# Substitution analysis of a minibinder against an archaeal DUF2096 protein

The surface that the binder covers on its target, a DUF2096 domain-containing protein from a Candidatus Bathyarchaeota archaeon, comprises a helical region, the edge of a β-sheet and a helix beside that sheet. It mixes hydrophobic side chains with many lysines and arginines. The 80-residue binder meets it with three strands, their loops and two helices.

Target sequence: MGYLSLWKILESMTIELRKSGVDIPPEVMNDLRYARTLINILKADPSSFETKNRIDEYLHNVELYLISEALAKFGEEKVNIWLRRLEEAEREEEDYGEYRFIPGLPRDKRWVRVKISEKTPLDSIKKAAEEAKLSFEMQKNGFVLIYGEENQLKDFIKKITSMSRT

Starting binder sequence: MTEEEAEKLLEELEDNGEQLKELMGAEEVDLWAHEFSNGEPVVFVIVFGKDGSLELEYPVPFDSAKEELDDLIEILKEAQ

Predicted starting complex, target first:
């Protein structure tokens, strides 16, 4: 199940509907954001059936609403293109990876995951982790896993926040 | 943790979430109660940047979440 791909397609539909003057209810936008959160949590806890079920529910609610509005606004031909893309995304396999040193147990090590971005480039993340005496590991999708002692993690978050704050 | 316990804690942490949002310059900060498959309960701090992208994911233990987030907030205030 390609949850991130599904999410990206649904997000693009919200953008197109807003461009055409459709106001999307806050509860639909919240469901989309909650799905994004849970997709990331699932990567940290990939065997969580409950998390998968909740992602399915949020994405389904968003899809039902957006397809209905898109049919009214754009017609069947354009909507069928989105439906085909959604179907293709559902058939994708996602690789959550395995981490020997971080088995998804918060008690063994504390951790934070941060996105590599223009505001927080990889070299700056590495430097901040080294200064805080933390370990780091590259992850897929442009994230870095930072792990070690709780107080050092909070110092790292302080450093990262100072970099991205402007 | 029970659903009721999670809801009660998240209500208690609402002010912490708003303070984190402001201190981190975030578009949104979501506090999310989660129980890992091994049974360990946590509160995730999920930070979305101004462009709407998920920027940071930070779990703290459920049973000490208020204390952990209070401490983080004080540390972030020092950077102001």
């Amino acid at each position: 199940m390609g949850y991130l791909s599904l999410w990206k397609i649904l997000e693009s539909m919200t953008i197109e509907l807003r461009k055409s003057g459709v106001d999307i209810p806050p509860e639909v936008m919240n469901d989309l954001r909650y799905a994004r959160t849970l997709i990331n949590i699932l990567k940290a806890d990939p065997s969580s059936f409950e998390t998968k079920n909740r992602i399915d529910e949020y994405l389904h609610n968003v899809e039902l609403y957006l397809i209905s509005e898109a049919l009214a606004k754009f017609g069947e031909e354009k909507v069928n293109i989105w439906l085909r893309r959604l179907e293709e995304a559902e058939r994708e396999e996602e690789d959550y990876g395995e981490y020997r040193f971080i088995p998804g147990l918060p008690r063994d090590k504390r951790w934070v995951r941060v996105k590599i971005s223009e505001k927080t480039p990889l070299d700056s993340i590495k430097k901040a982790a080294e200064e805080a005496k933390l370990s780091f590991e590259m992850q897929k999708n442009g994230f870095v896993l930072i792990y070690g002692e709780e107080n050092q993690l909070k110092d790292f978050i302080k450093k990262i926040t100072s970099m991205s704050r402007t | 943790m029970t659903e009721e316990e999670a809801e009660k804690l998240l209500e208690e942490l609402e002010d912490n979430g708003e303070q984190l949002k402001e201190l981190m310059g975030a578009e949104e900060v979501d506090l999310w109660a989660h129980e890992f498959s091994n049974g360990e309960p946590v509160v995730f701090v999920i930070v979305f940047g101004k462009d709407g992208s998920l920027e940071l994911e930070y779990p703290v233990p459920f049973d000490s979440a208020k204390e952990e987030l209070d401490d983080l907030i004080e540390i972030l205030k020092e950077a102001q």

All structures are computed, and effects on binding are inferred from those models, not measured. Each mutant is made from and compared with the parent sequence, meaning the best design up to that point. Substitutions always refer to the binder.

## 1. E57D

Binding after E57D is predicted to be better than that of the starting design. In strand 3, binder E57 forms a hydrogen bond with target N40, and both a backbone hydrogen bond and a salt bridge with target R113. Aspartate preserves these while giving up packing against target W111 and R113. The shorter acid may hold the same partners with less flexibility, although contacts also change elsewhere. This mutant becomes the parent sequence.

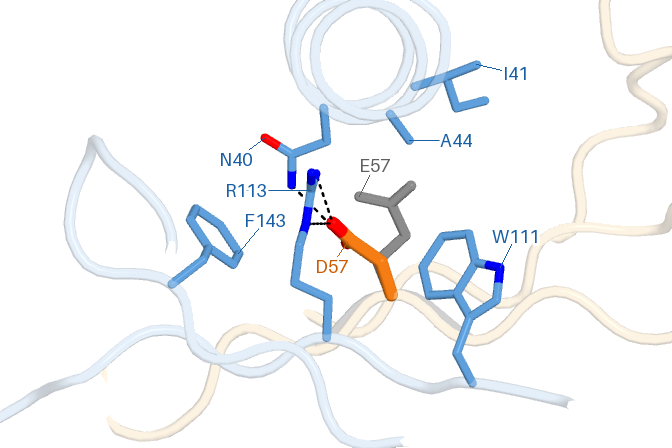
E57D near target N40, W111 and R113, with the old side chain gray, the new one orange and target residues blue. Throughout, dashed lines are the polar contacts of just the one model drawn; only those that persist from model to model count as bonds in the text.

## 2. E28K/F36A

E28K/F36A is predicted to be detrimental to binding. Both positions lie in strand 1. Lysine abandons the salt bridge from binder E28 to target R33 and lies against target Y34 and Y58, while alanine scarcely reaches target D45, on which the phenylalanine rested. Binder D30 also loses its bridge to that arginine. Charge reversal beside a basic residue is a plausible cause, but the substitutions are not separated. Neither is kept.

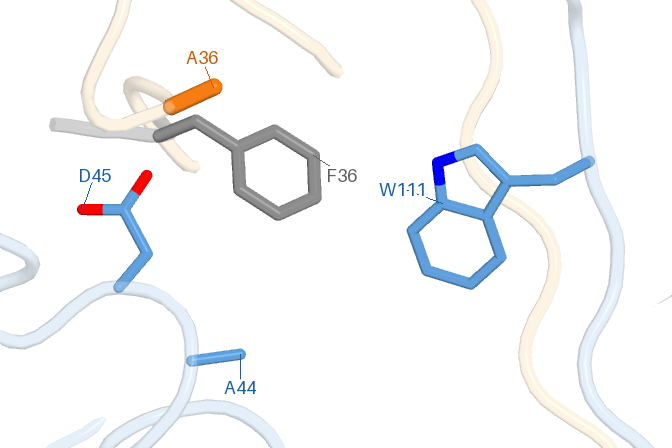
F36A beside target A44, D45 and W111.

## 3. W32E

When W32E is modeled, the stability of the complex is essentially unaffected. The strand 1 tryptophan lies against target Y34, L38, I41 and Y58. Glutamate loses the aromatic partners, retains the aliphatic ones and forms a salt bridge with target R54, which may compensate for the smaller contact surface. The parent sequence stands.

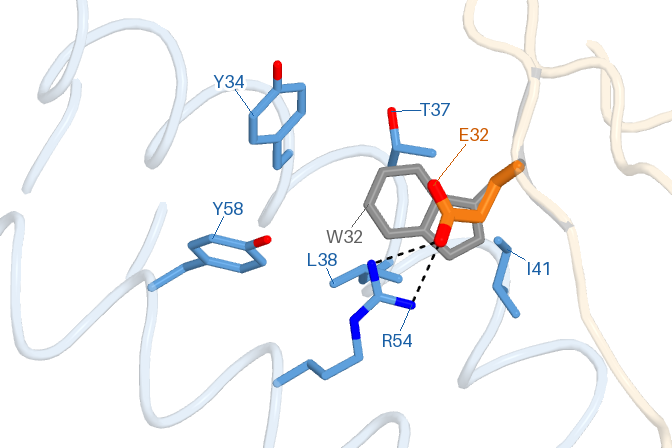
W32E among target Y34, L38, I41, R54 and Y58.

## 4. L23E/Q80N

For L23E/Q80N, the model expects binding to hold. Binder position 23, in helix 1, hydrogen-bonds to target R165 through its backbone, which glutamate does as readily as leucine. At the binder's C-terminus, asparagine trades a marginal contact with target R165 for a hydrogen bond to target S162. With no net advantage, the pair is not adopted.

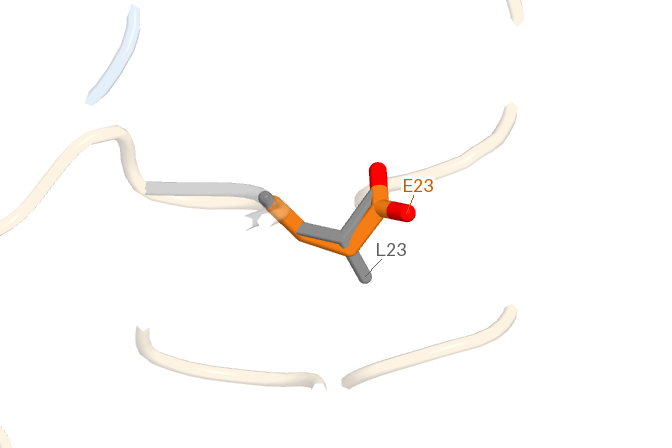
L23E, with no target residue close enough to be drawn.

## 5. L23F/F36D

The L23F/F36D mutant probably binds about as well as the parent sequence. The backbone bond from position 23 to target R165 persists, but D36 has no stable contact where phenylalanine met target D45. The pose shifts: binder E28 and D30 lose their salt bridges to target R33, while binder D71 gains one to target K154. The ring at position 36 thus seems dispensable when the interface can rearrange. The mutant is set aside.

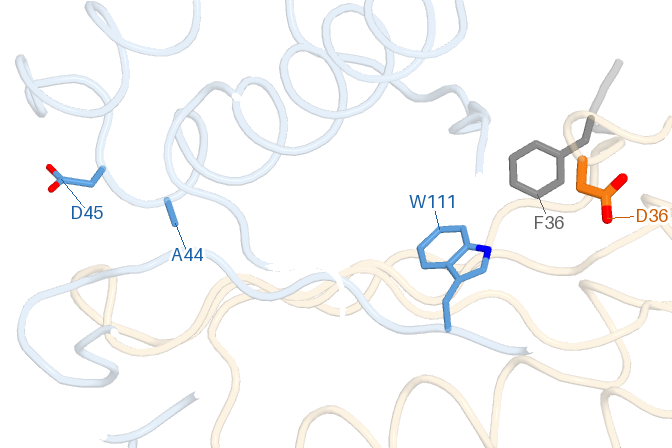
F36D beside target A44, D45 and W111.

## 6. L56M/E68T

Predicted binding after L56M/E68T is better than that of the parent sequence. Like leucine, methionine in strand 3 contacts target V112, V114 and I157, a hydrophobic patch between sheet and helix that a flexible chain may fit more closely. In helix 2, threonine removes a negative charge near target E150 but also a salt bridge to target K154. This comparison alone cannot apportion the gain. Both substitutions are carried forward.

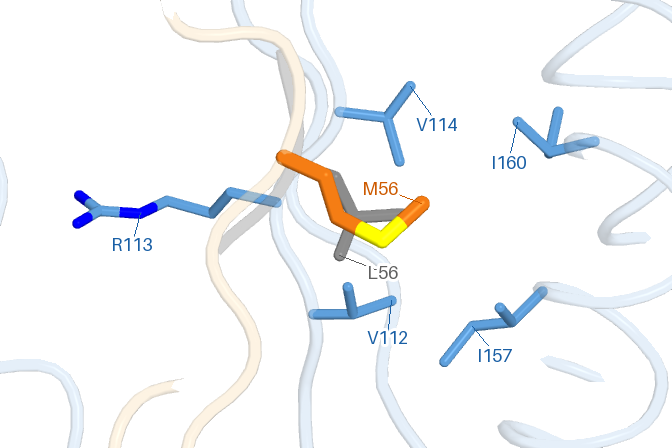
L56M against target V112, V114, I157 and I160.

## 7. T68E

In the model, T68E is neutral for binding. Restoring glutamate brings back both the repulsion from target E150 and the salt bridge to target K154, effects that may cancel. Since M56 remains in place, the result points to L56M as the likelier source of the preceding gain. The parent sequence keeps T68.

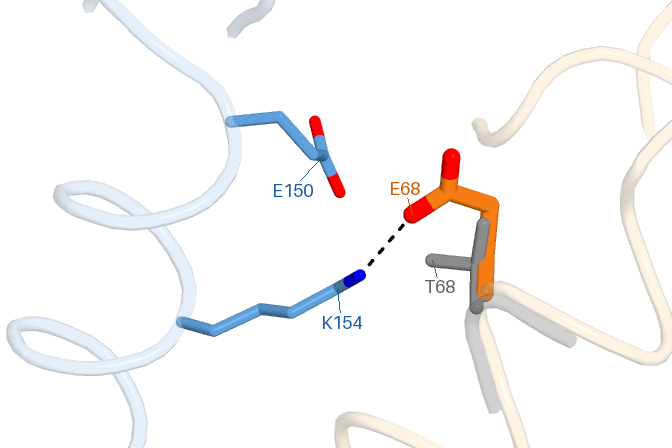
T68E beside target E150 and K154.

## 8. S37T/V45A

Modeling S37T/V45A leaves the complex about as stable as before. Binder S37, in a loop, hydrogen-bonds to target D45 and S47. Threonine keeps the bonds to the aspartate and adds packing against it, but loses the bond to the serine. Binder position 45, in strand 2, has no persistent target contact as valine or alanine. Neither change is retained.

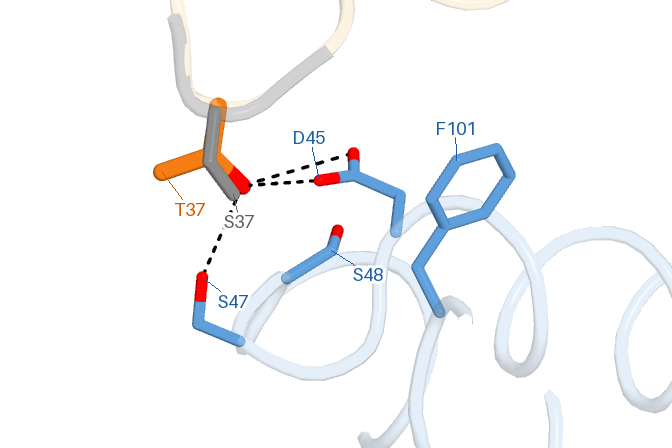
S37T near target D45, S47 and S48.

## 9. D71F/A79V

For D71F/A79V, binding is expected to fall. In helix 2, phenylalanine still lies along target K154 but cannot reproduce the aspartate's salt bridge, while valine adds target S162 to the existing contact with target K158. Binder L54 also leaves target R36, N40 and F143. The lost charge pair or this displacement could explain the decline, and neither substitution can be singled out. The parent sequence is unchanged.

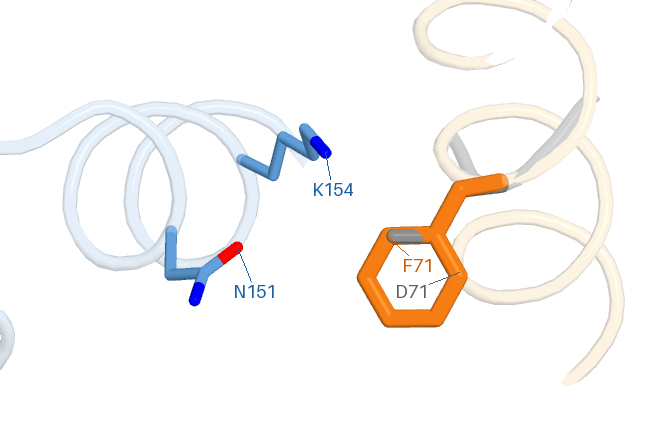
D71F beside target N151 and K154.

## 10. D30F/Q80S

The D30F/Q80S mutant is likely to bind about equally well. In strand 1, phenylalanine replaces the salt bridge to target R33 with packing against target R33 and Y34, reasonable partners for an aromatic ring. The terminal serine loses glutamine's hydrogen bond to target R165. Neither polar interaction appears essential, but the mutant offers no advantage and is dropped.

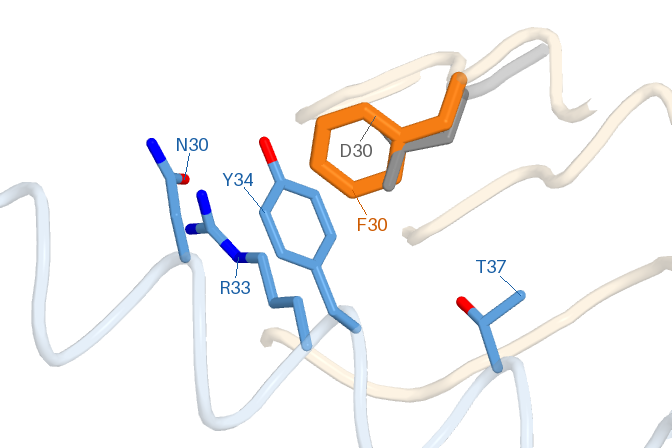
D30F near target R33, Y34 and T37.

## 11. I46V/S53T

Computed binding after I46V/S53T is better than that of the parent sequence. Valine in strand 2 touches target T37 just as isoleucine does, and loop position 53 only grazes target K115 as either serine or threonine. The contacts do not explain the improvement. Both substitutions enter the parent sequence.

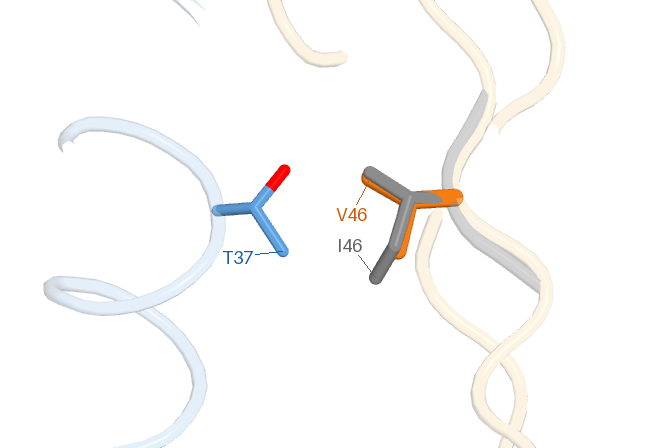
I46V beside target T37.

## 12. D30H/L54F

D30H/L54F is predicted to be strongly detrimental. Histidine exchanges the salt bridge to target R33 for packing there and a hydrogen bond to target T37. Binder L54, in the loop before strand 3, sits against target R36, N40 and F143, whereas phenylalanine lies elsewhere, by target T120, I160 and S164. Because D30F tolerates loss of the same bridge, suspicion falls on a ring too bulky for the leucine's site, though L54F is not tested alone. The mutant is discarded.

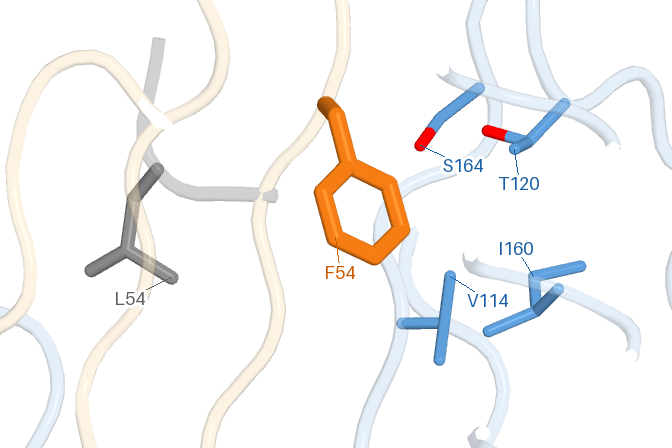
L54F near target T120, I160 and S164, with the old binder laid onto the new pose.

## 13. F36L/Y58D

When F36L/Y58D is modeled, the complex is greatly destabilized. No reliable binding arrangement emerges, so new contacts cannot be described. In the parent sequence, binder F36 meets target A44, D45 and P103, while binder Y58, in strand 3, covers target V112 and I157 and hydrogen-bonds to target E150. Aspartate would put a charge beside hydrophobic residues and another acid. Given the earlier tolerance of F36D, Y58D is the more plausible, but unproven, cause. Neither is kept.

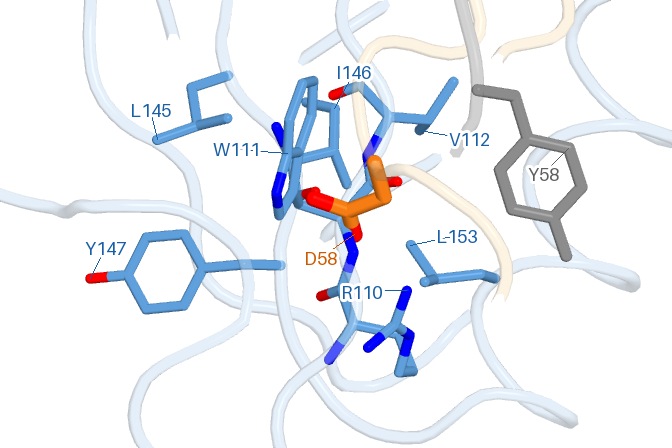
Y58D near target R110, W111, V112 and L153, with the mutant laid onto the earlier design's pose.

## 14. W32V/P59F

For W32V/P59F, the model expects binding to fall sharply. Binder W32 now spans target Y34, T37, L38, I41, R54 and Y58, of which valine reaches only I41. In strand 3, phenylalanine retains proline's backbone hydrogen bond to target R110 and its contact with target W111, although binder E40 loses its salt bridge to that arginine. The vacated tryptophan site is the most conspicuous loss, but P59F may contribute. The parent sequence stands.

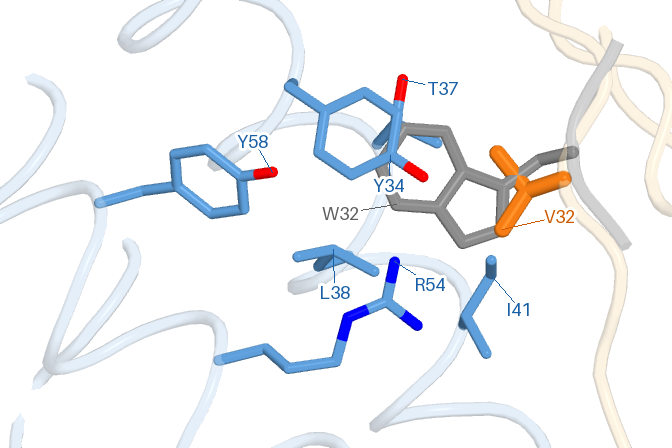
W32V among target Y34, T37, L38, I41, R54 and Y58.

## 15. W32Q

The W32Q mutant probably binds much worse. Glutamine only brushes target T37, L38, I41 and R54, and this single substitution isolates the importance of the position. Glutamine resembles the tolerated glutamate in size but cannot form a salt bridge with target R54. The site therefore seems to need either broad packing or a compensating charge, with the caveat that W32E was made in an earlier parent sequence. Tryptophan is retained.

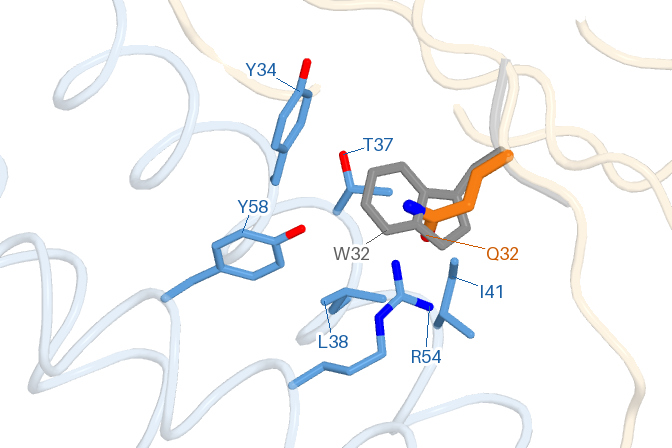
W32Q among target Y34, T37, L38, I41, R54 and Y58.

## 16. N38T/E55Q

Expected binding after N38T/E55Q is on par with that of the parent sequence. Binder loop position 38 loses only a faint contact with target P103. Position 55, in strand 3, pairs with target K115 through a hydrogen bond between backbones, which survives removal of the charge. The substitutions are not adopted.

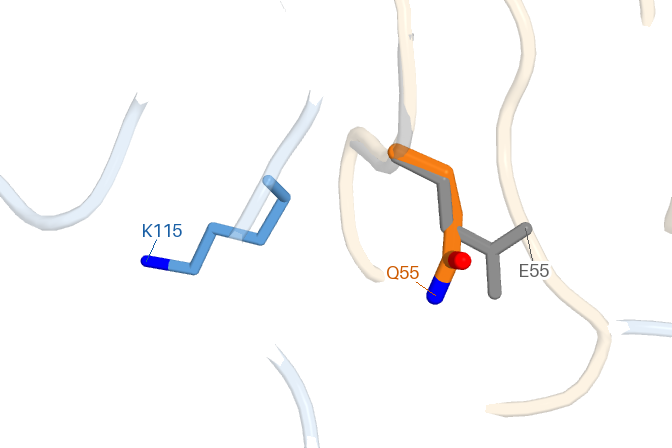
E55Q beside target K115.

## 17. L23Y

L23Y is predicted to be neutral for binding. Leucine and tyrosine alike make only glancing contact with target T161 and R165. Together with the glutamate and phenylalanine mutants, this suggests that the side chain at this helix 1 position contributes little. Leucine stays.

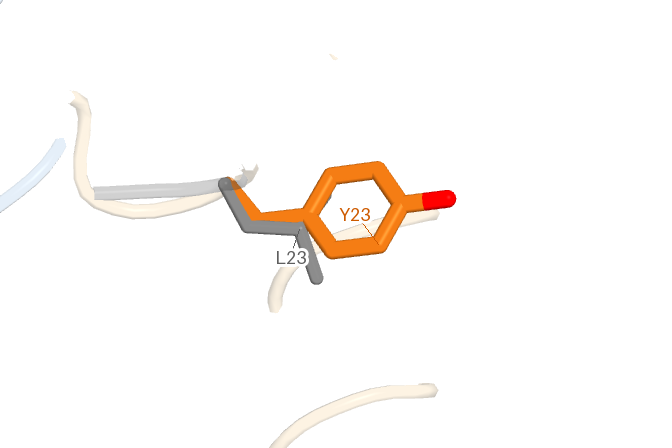
L23Y, with no target residue near enough to be shown.

## 18. L54A/L76A

With L54A/L76A, the modeled complex is severely destabilized. A54 loses the leucine's packing against target R36, N40 and F143, keeping only slight contact with target K115 and F143. In helix 2, A76 no longer reaches target K158 and T161. Both truncations remove nonpolar surface from the interface, and their shares of the loss cannot be resolved. The mutant is not retained.

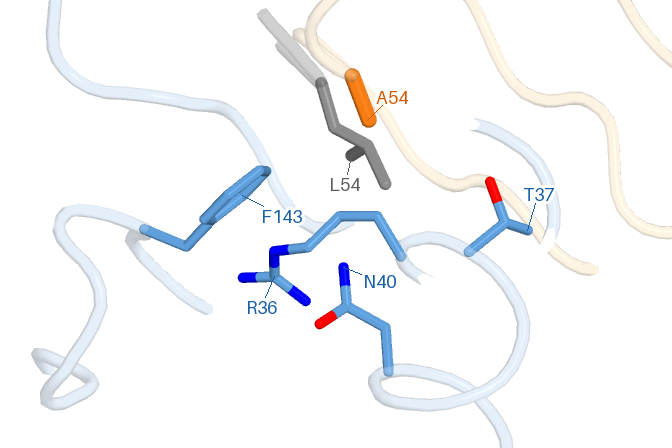
L54A near target R36, N40 and F143.

## The resulting design and the target's preferences

The best design is mutant 11, which carries I46V/S53T/L56M/E57D/E68T. It is predicted to bind far better than the starting design, with a confidently modeled interface.

Final binder sequence: MTEEEAEKLLEELEDNGEQLKELMGAEEVDLWAHEFSNGEPVVFVVVFGKDGTLEMDYPVPFDSAKETLDDLIEILKEAQ

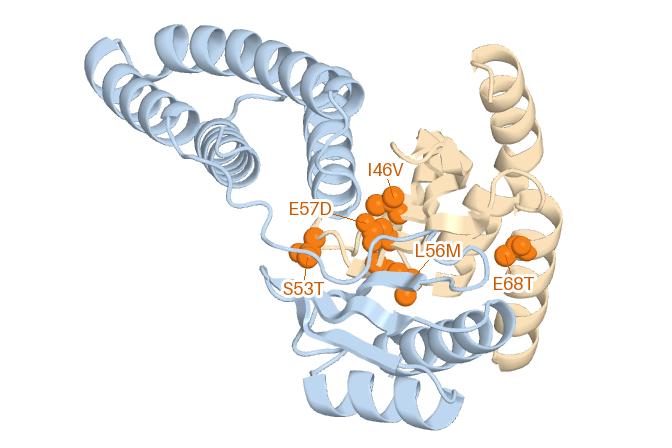
The whole final complex, with the target pale blue, the binder pale orange and side chains that differ from the start as orange spheres.

The predictions favor a binder whose strand 3 pairs with the target backbone at R113 and K115. Along that strand, they favor a short acid at position 57 for target N40 and R113 and, less directly, methionine at 56 and tyrosine at 58 over target V112 and I157. Tryptophan at binder position 32 suits the helical surface around target Y34, L38 and I41, with glutamate a possible alternative through target R54. Evidence from paired substitutions supports leucine at binder positions 54 and 76, an acid at 71 facing target K154, and V46 together with T53.

Binder positions 23, 38, 55, 68 and 80 appear permissive. The models argue against a smaller uncharged residue at 32 and, with less certainty, against either an aromatic ring or alanine at 54, aspartate at 58, truncation at 76, and a positive charge at 28 near target R33.